# Covering the helical face of an ArsR family regulator: predict, then check

## The surface being covered

The target is an ArsR family transcriptional regulator from bacteria, possibly only one domain of it. The binder is a 66-residue miniprotein with three helices, and it covers a mostly nonpolar face built from two stretches of target helix, edged by loops.

Target sequence: MLANHPDRDQIQLANVLAALGNPVRLRILATLADGAEHTCGSILPGMAKSTLTHHWRVLRDAGVIRQIIAGREHHLSLRHEDLEARFPGLLPALLAAAGGEGIASPPAP

Starting binder, the first baseline: PPFAEYRKSARGLFLYLLHEIIEFFRERREEARRDGDELRRTDDEIDEELTNAVNLARRVFLAAAR

This is the structural model for those sequences.
């Protein structure tokens, strides 16, 4: 629910990095990078709902994403403005690191 | 405060973050230890996430130190 969203000034840099210490959560970050709202069904559709719910709760509690419940749907988005205001330049650097663009070989299909 | 203000030097910021990340996962490890004999699988998961978080911090904050 909305009550587990830290305020902008409560977001801790180490907590953000720790929350992104998991390849699934990095993929969620990359998926949300377009700045749009996404439903839970559109994020990692091959993953069990309970497992995916665990991962976005970790991101929400760290202040990386916003979760809004509309009826039975969960809408997820990056907290772009909060992260940029708190840590200018961090989000683009995280997305670059998550995309692996500084790494030579793309993964095989 | 702006992200750049955390970087008195890239090395100084990274060492600060490394300490904070290690302490975050140290606390998680001790909480899991109190929960009983299932700590080994939890320890492996914590070690992997700690390693990933440190590597992410290195890529983000030490790239400027090259």

On the target, Leu13, Ala14, Leu17 and Ala18 form one side of this face, and Leu90, Ala93, Leu94 and Ala97 form the other. Gly21, Asn22 and Arg25 make a more polar corner, while Phe87 and Pro88 sit in a loop at the edge. In the starting design, the binder's Pro2 and Phe3 reach that loop, helix 2 lies along target residues Leu13 to Ala18, and helix 3 runs from the Arg25 corner to Ala97.

None of these binders has been made or tested: the structures and the effects on binding are all computed. Each design below alters the baseline, meaning the best design so far. Try to answer each question before reading on.

## The leucine patch and the Arg25 corner

The first design is L17I+F61K. The binder's Leu17, on helix 2, packs against target Leu13 and Leu17; its Phe61, on helix 3, only grazes target Leu13. Would L17I+F61K disrupt binding to the target?

Prediction: Yes, binding is disrupted, and the baseline stays. Ile17 keeps target Leu17 but loses Leu13, and Lys61 finds no steady partner. A likely reason is the thinner nonpolar contact around target Leu13, though the two substitutions are not separated.

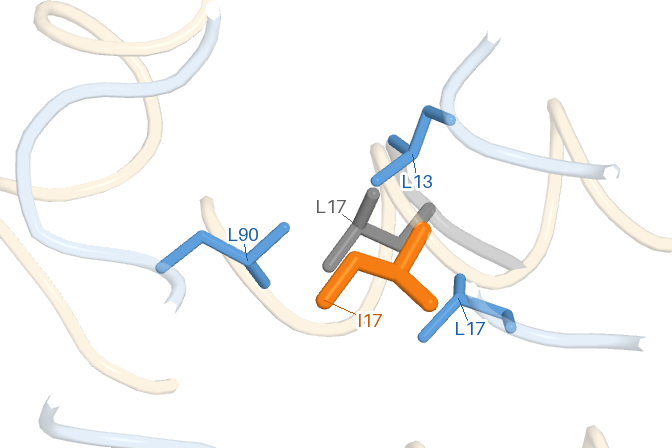
Close-up of L17I near target Leu13, Leu17 and Leu90, with the old side chain in gray, the new one in orange and the target's residues in blue. In every panel, a dashed line is a polar contact in that particular model; some don't hold up in repeat predictions, and the text doesn't count them.

Next comes P2I+E49D. The binder's Pro2 rests on target Pro88. Its Glu49, at the start of helix 3, packs against target Gly21 and Asn22, hydrogen-bonds to Asn22 and forms a salt bridge with Arg25. Will the target be bound less tightly after P2I+E49D?

Prediction: Yes, less tightly, so the baseline is unchanged. Asp49 keeps the salt bridge with target Arg25 but drops its other contacts, and Ile2 loses Pro88. Aspartate is shorter than glutamate, which may explain the reduced reach at position 49.

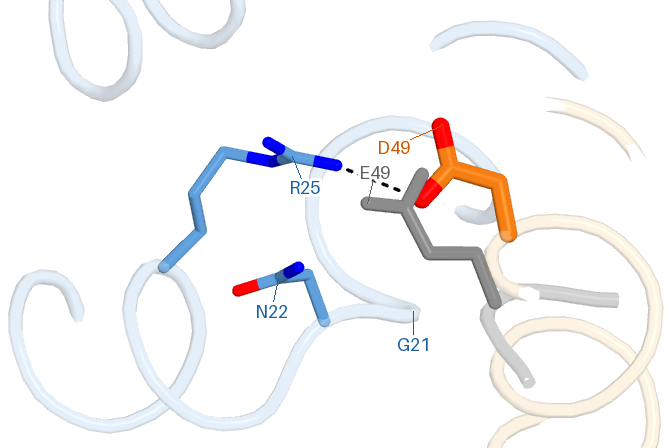
Close-up of E49D near target Gly21, Asn22 and Arg25.

The following design, R59V+V60L, works further along helix 3. The binder's Arg59 packs on target Ala97 and its Val60 on target Ala93. Is the R59V+V60L variant a stronger binder?

Prediction: No, it's a weaker binder, and the baseline holds. Val59 still packs on target Ala97, and Leu60 touches Ala93 and adds Leu94. These contacts don't explain the loss; the binder also shifts on the surface, which may matter more.

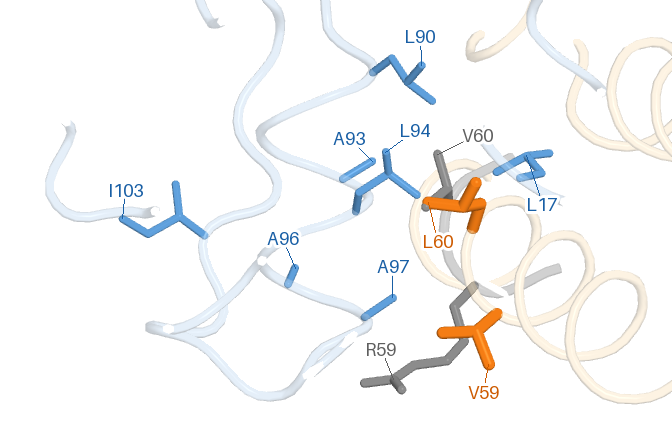
Close-up of V60L and R59V near target Leu17, Leu90, Ala93, Leu94, Ala96, Ala97 and Ile103.

E49Y+R59Y places two tyrosines on helix 3. They replace Glu49, with its salt bridge to target Arg25 and contacts to Gly21 and Asn22, and Arg59, which packs on target Ala97. Compare the E49Y+R59Y variant with the baseline: which binds the target more tightly?

Prediction: The baseline does, by a large margin, and it remains in place. The model finds no dependable placement for the variant, so there are no new contacts to interpret. One plausible factor is that tyrosine cannot supply the negative charge that Glu49 offers to target Arg25.

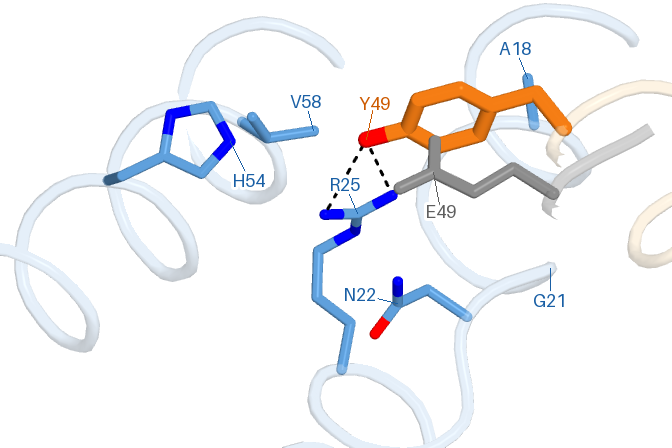
Close-up of E49Y near target Ala18, Gly21, Asn22, Arg25, His54 and Val58.

## Across helices 2 and 3

N52D+L56A changes the middle of helix 3. The binder's Asn52 packs on target Gly21 and hydrogen-bonds to its backbone, while Leu56 packs against target Leu17, Leu20 and Leu94. Would N52D+L56A disrupt binding to the target?

Prediction: No, it enhances binding, and this design becomes the new baseline. Asp52 packs on target Ala18 and Gly21 and forms a salt bridge with Arg25. Ala56 keeps only target Leu17. The binder shifts, bringing its Glu20 onto target Leu13 and its Phe24 onto Gln12 and Ala14, while contacts from helix 2 to Ala18 are lost. The new charge pairing probably helps, but the design doesn't isolate it from L56A.

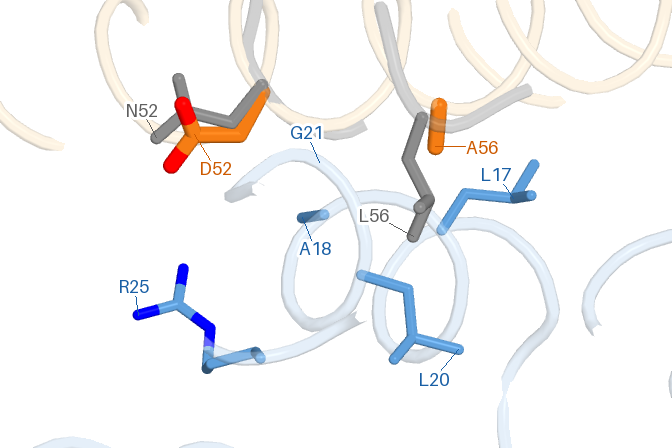
Close-up of N52D and L56A near target Leu17, Ala18, Leu20, Gly21 and Arg25.

In this baseline, the binder's Glu20 packs on target Leu13, its Phe25 packs on target Ala14, and its Glu49 now only brushes target Ala18. The next design is E20N+F25Y+E49Q. Will the target be bound less tightly after these three substitutions?

Prediction: Yes, far less tightly, and the baseline is kept. No reliable placement emerges, so the contacts cannot explain the drop or show which substitution matters most.

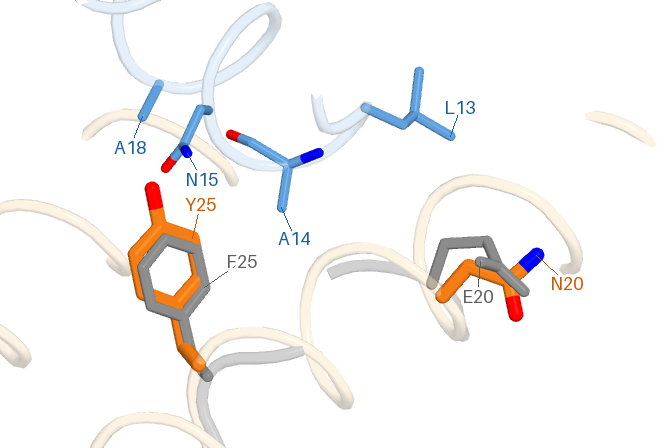
Close-up of F25Y and E20N near target Leu13, Ala14, Asn15 and Ala18.

Y16W+E20W+R59H follows. The binder's Tyr16 and Glu20 both pack on target Leu13. Its Arg59 hydrogen-bonds to the backbone of target Gly21, packs on Leu26 and Glu101, and forms a salt bridge with Glu101. Is the Y16W+E20W+R59H variant a stronger binder?

Prediction: No, it's a weaker binder, and the baseline stands. Trp20 gains plenty: it packs on target Leu13, Phe87 and Leu90 and hydrogen-bonds to the backbone of Pro88. Trp16 moves to target Ala93, but His59 barely meets Gly21. The whole pose differs, perhaps because two bulky tryptophans need room, and the added contacts don't pay off.

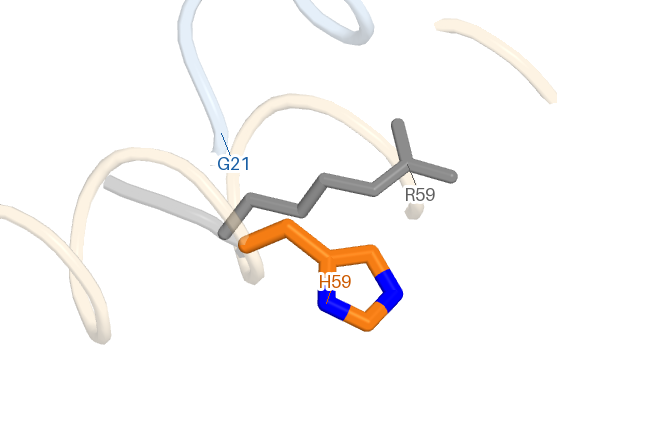
Close-up of R59H near target Gly21.

## The Phe87–Pro88 loop and the Gly21 turn

F3Y+N55R+R66Q touches both ends of the interface. The binder's Phe3 packs on target Phe87, Pro88, Gly89 and Leu90; its Asn55 grazes target Gly21, and its Arg66 grazes target Gly100. Compare the F3Y+N55R+R66Q variant with the baseline: which binds the target more tightly?

Prediction: The variant does, and it becomes the baseline. Tyr3 still packs on target Phe87 and Pro88 and adds a hydrogen bond to the backbone of Pro88. Arg55 hydrogen-bonds to the backbone of target Gly21, while Gln66 has no steady contact. The two new polar contacts are a reasonable explanation, though their shares can't be separated.

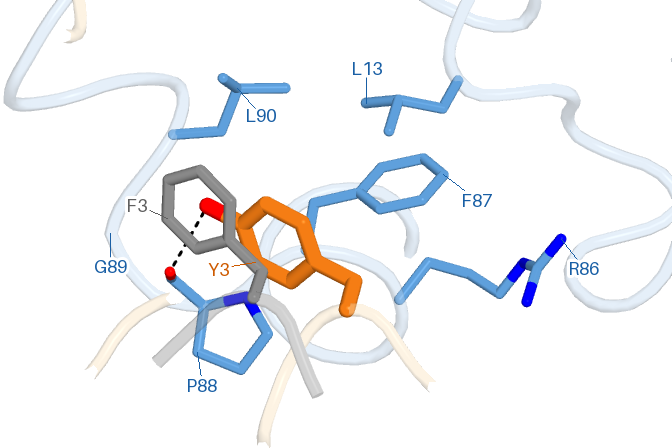
Close-up of F3Y near target Leu13, Arg86, Phe87, Pro88, Gly89 and Leu90.

R28E+D52N+R59E alters charge at three positions. The binder's Arg28 barely meets target Asn15. Asp52 packs on target Ala18, Gly21 and Asn22 and pairs with Arg25. Arg59 hydrogen-bonds to the backbone of target Gly21 and packs on Leu26 and Ala97. Would R28E+D52N+R59E disrupt binding to the target?

Prediction: Yes, binding is badly disrupted, and the baseline is retained. Asn52 touches only target Gly21, Glu59 only Ala97, and Glu28 nothing steadily. Neutral asparagine cannot form a salt bridge with target Arg25, a likely contributor among three simultaneous substitutions.

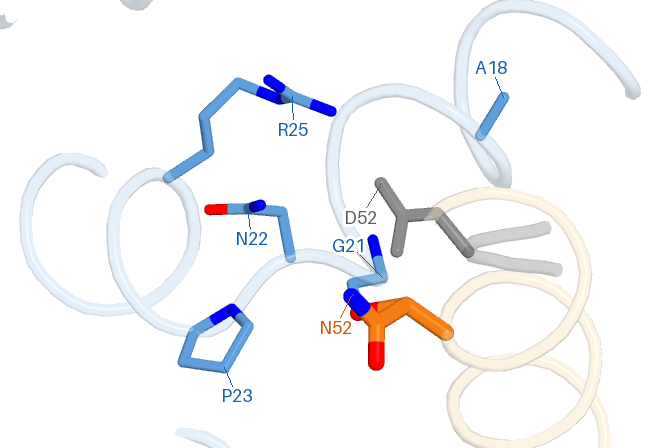
Close-up of D52N near target Ala18, Gly21, Asn22, Pro23 and Arg25.

D52N returns in D52N+A53M+R55M. Besides Asp52 with its salt bridge to target Arg25, this design replaces the binder's Ala53, which packs on target Leu17 and Ala18, and Arg55, which hydrogen-bonds to the backbone of target Gly21. Will the target be bound less tightly after D52N+A53M+R55M?

Prediction: Yes, much less tightly, so the baseline remains. The variant has no trustworthy pose. Losing the charge at position 52 is again a candidate cause, but the larger side chain at 53 and the loss of arginine at 55 are equally open.

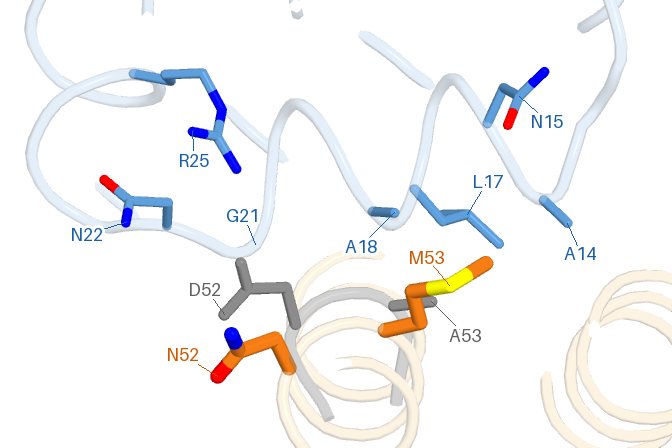
Close-up of A53M and D52N near target Ala14, Asn15, Leu17, Ala18, Gly21, Asn22 and Arg25.

## The Gln12–Asn15 end and the outer helix positions

A4E+F24H+V60L spans all three helices. The binder's Ala4 has no steady contact. Phe24 packs on target Gln12, Ala14 and Asn15, and Val60 on target Leu90, Ala93 and Leu94. Is the A4E+F24H+V60L variant a stronger binder?

Prediction: No, it binds about as well, and the baseline is not replaced. His24 hydrogen-bonds to target Gln12 and Asn15 and still packs on Gln12 and Ala14. Glu4 reaches target Pro88, but Leu60 gives up Leu90 and the binder's Arg59 loses Ala97. Gains and losses may simply offset each other.

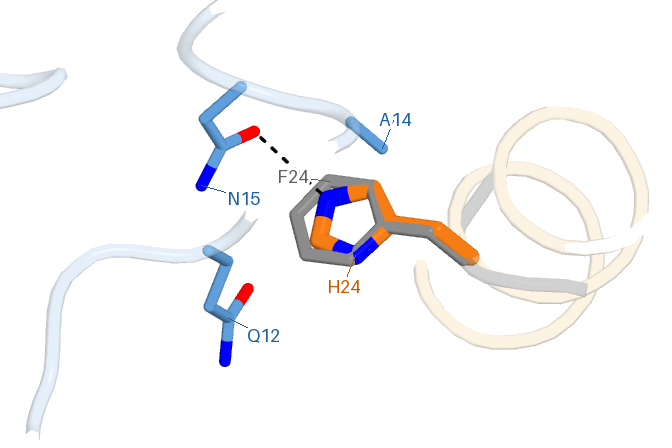
Close-up of F24H near target Gln12, Ala14 and Asn15.

F24H appears again in Y6A+F24H+L62R, starting from the same Phe24 contacts with target Gln12, Ala14 and Asn15. The binder's Tyr6 and Leu62 have no steady target contact. Compare the Y6A+F24H+L62R variant with the baseline: which binds the target more tightly?

Prediction: The variant, which becomes the new baseline. His24 hydrogen-bonds to target Gln12 and Asn15 and packs on Ala14; Ala6 and Arg62 touch nothing steadily. Histidine's polarity suits these polar neighbors, but the same substitution brought no gain in the previous design, so the credit stays unassigned.

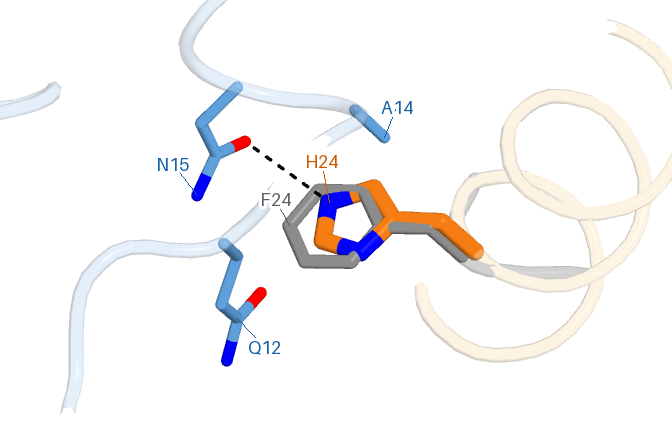
Close-up of F24H in this second combination, near target Gln12, Ala14 and Asn15.

F14Y+A64L replaces two binder residues without steady target contacts, Phe14 on helix 2 and Ala64 on helix 3. Would F14Y+A64L disrupt binding to the target?

Prediction: No, binding looks undisturbed, and the baseline carries on. Leu64 now packs on target Ala93, while Tyr14 still makes no steady contact. The extra nonpolar contact seems to add little.

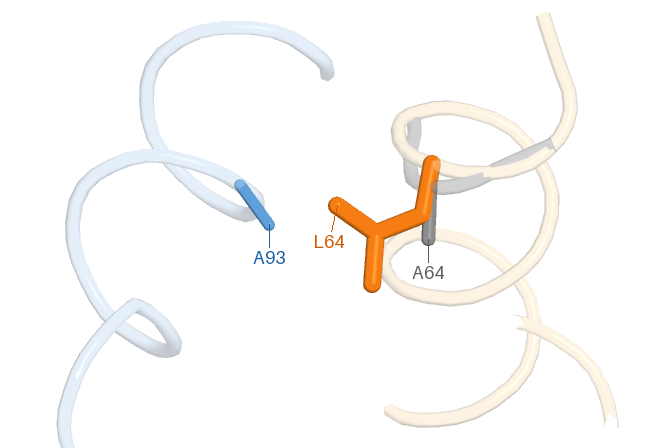
Close-up of A64L near target Ala93.

## The Ala97 edge and the core around Leu17

In E27R+E49Q+R59L, the binder's Glu27 has no steady contact and Glu49 brushes target Ala18. Arg59 hydrogen-bonds to the backbone of target Gly21 and packs on Leu26 and Ala97. Will the target be bound less tightly after E27R+E49Q+R59L?

Prediction: No, equally tightly, and the baseline stays. Leu59 keeps only target Ala97, Gln49 still brushes Ala18, and Arg27 contacts nothing steadily. Leucine's nonpolar side chain suits target Ala97, which may offset the lost hydrogen bond.

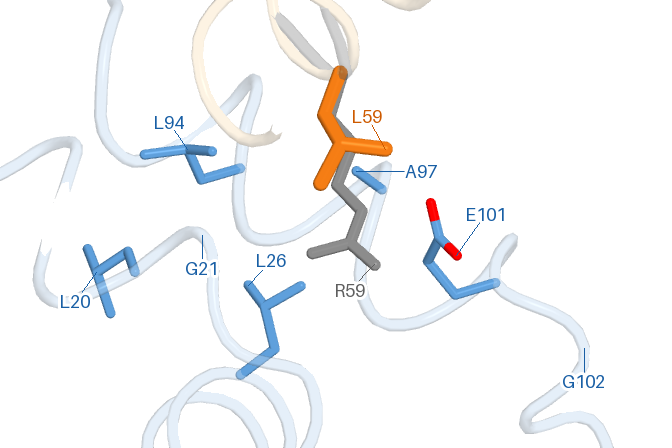
Close-up of R59L near target Leu20, Gly21, Leu26, Leu94, Ala97, Glu101 and Gly102.

H24V+A53L+R59Q changes three contacting residues: His24, bonded to target Gln12 and Asn15 and packed on Ala14; Ala53, packed on target Leu17 and Ala18; and Arg59, with its contacts to target Gly21, Leu26 and Ala97. Is the H24V+A53L+R59Q variant a stronger binder?

Prediction: No, it's a far weaker binder, and the baseline is untouched. No dependable pose results. Extra bulk at position 53 is one suspect, since A53M also sits in a design that fares far worse, but neither design tests it alone.

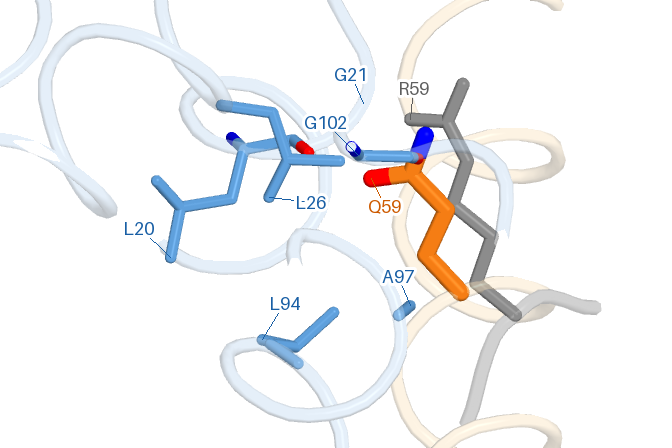
Close-up of R59Q near target Leu20, Gly21, Leu26, Leu94, Ala97 and Gly102.

L17V+E49D+R59S trims three side chains. The binder's Leu17 packs on target Leu13 and Leu17, Glu49 brushes target Ala18, and Arg59 holds target Gly21, Leu26 and Ala97. Compare the L17V+E49D+R59S variant with the baseline: which binds the target more tightly?

Prediction: The baseline does, by far, and it is kept. Val17 barely touches target Leu13 and Leu17, Ser59 barely touches Ala97, and Asp49 still only brushes Ala18. Smaller side chains probably leave too little nonpolar contact.

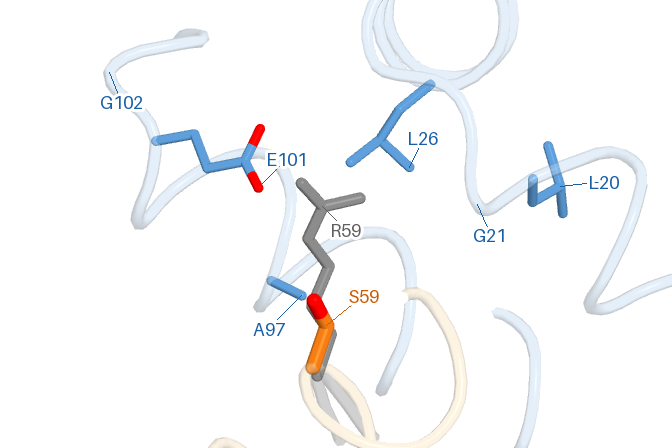
Close-up of R59S near target Leu20, Gly21, Leu26, Ala97, Glu101 and Gly102.

F14Y+R59L combines two substitutions already seen in other company. The binder's Phe14 has no steady contact; Arg59 bonds to the backbone of target Gly21 and packs on Leu26 and Ala97. Would F14Y+R59L disrupt binding to the target?

Prediction: No, binding looks undisturbed, and the baseline is unchanged. Leu59 again keeps target Ala97 alone, and Tyr14 remains without a steady partner. Nonpolar contact with Ala97 may again compensate for what arginine gave.

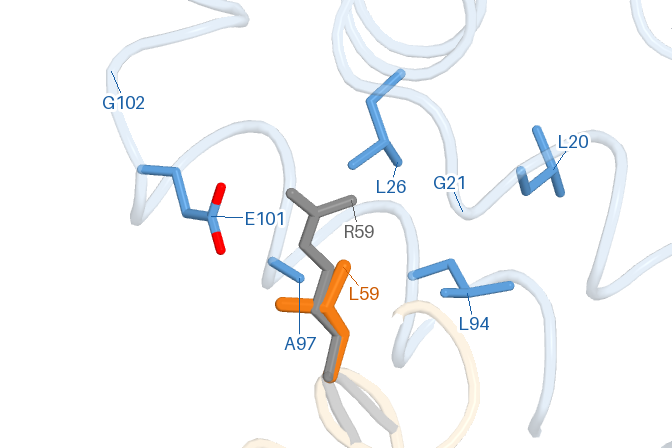
Close-up of R59L, here combined with F14Y, near target Leu20, Gly21, Leu26, Leu94, Ala97, Glu101 and Gly102.

Y3R+L17F replaces the binder's Tyr3, which packs on target Phe87 and Pro88 and hydrogen-bonds to the backbone of Pro88, and its Leu17, which packs on target Leu13 and Leu17. Will the target be bound less tightly after Y3R+L17F?

Prediction: Yes, far less tightly, and the baseline survives. There is no reliable pose to examine. Arginine lacks the aromatic ring that position 3 has carried so far, which may matter, but L17F could be equally responsible.

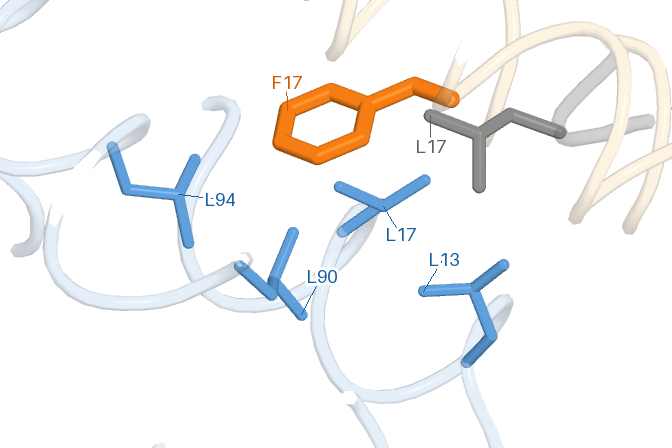
Close-up of L17F near target Leu13, Leu17, Leu90 and Leu94.

## The best design

The overall best is the Y6A+F24H+L62R design, which also carries N52D, L56A, F3Y, N55R and R66Q from earlier baselines. It is predicted to bind far better than the starting design, through a confidently modelled interface.

Final binder: PPYAEARKSARGLFLYLLHEIIEHFRERREEARRDGDELRRTDDEIDEELTDAVRAARRVFRAAAQ

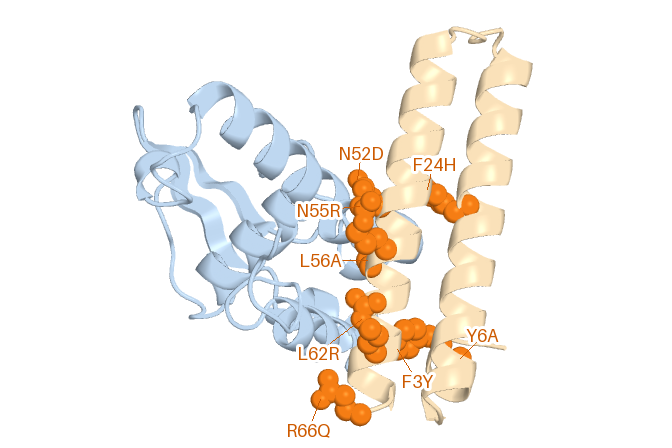
The whole final complex, with the target in pale blue, the binder in pale orange and the side chains that differ from the start as orange spheres.

## What this target wants from a binder

The predictions favor a nonpolar center with polar contacts around it. At binder position 17, leucine suits target Leu13 and Leu17; isoleucine, valine and phenylalanine all appear in weaker designs, though always with other substitutions. Position 53 favors small alanine, as both designs with a larger residue there fare far worse. Val60 fits target Leu90, Ala93 and Leu94, and leucine there brings no clear benefit.

At the target's Arg25 corner, the predictions favor an acid at position 52: aspartate arrives in an improved design, and both designs that remove it fall sharply. Arg55 adds a hydrogen bond to the backbone of target Gly21. At the loop, position 3 favors an aromatic residue against target Phe87 and Pro88, with tyrosine adding a polar contact. His24 suits target Gln12 and Asn15, though its own contribution is unsettled.

Position 59 accepts arginine or leucine beside target Ala97; the other residues tried there all appear in weaker designs. Positions without steady contact, such as 14, tolerate change. The predictions advise against removing the charge facing Arg25, enlarging position 53 or shrinking Leu17, and they caution that extra contacts, like those of Trp20, don't guarantee a better design.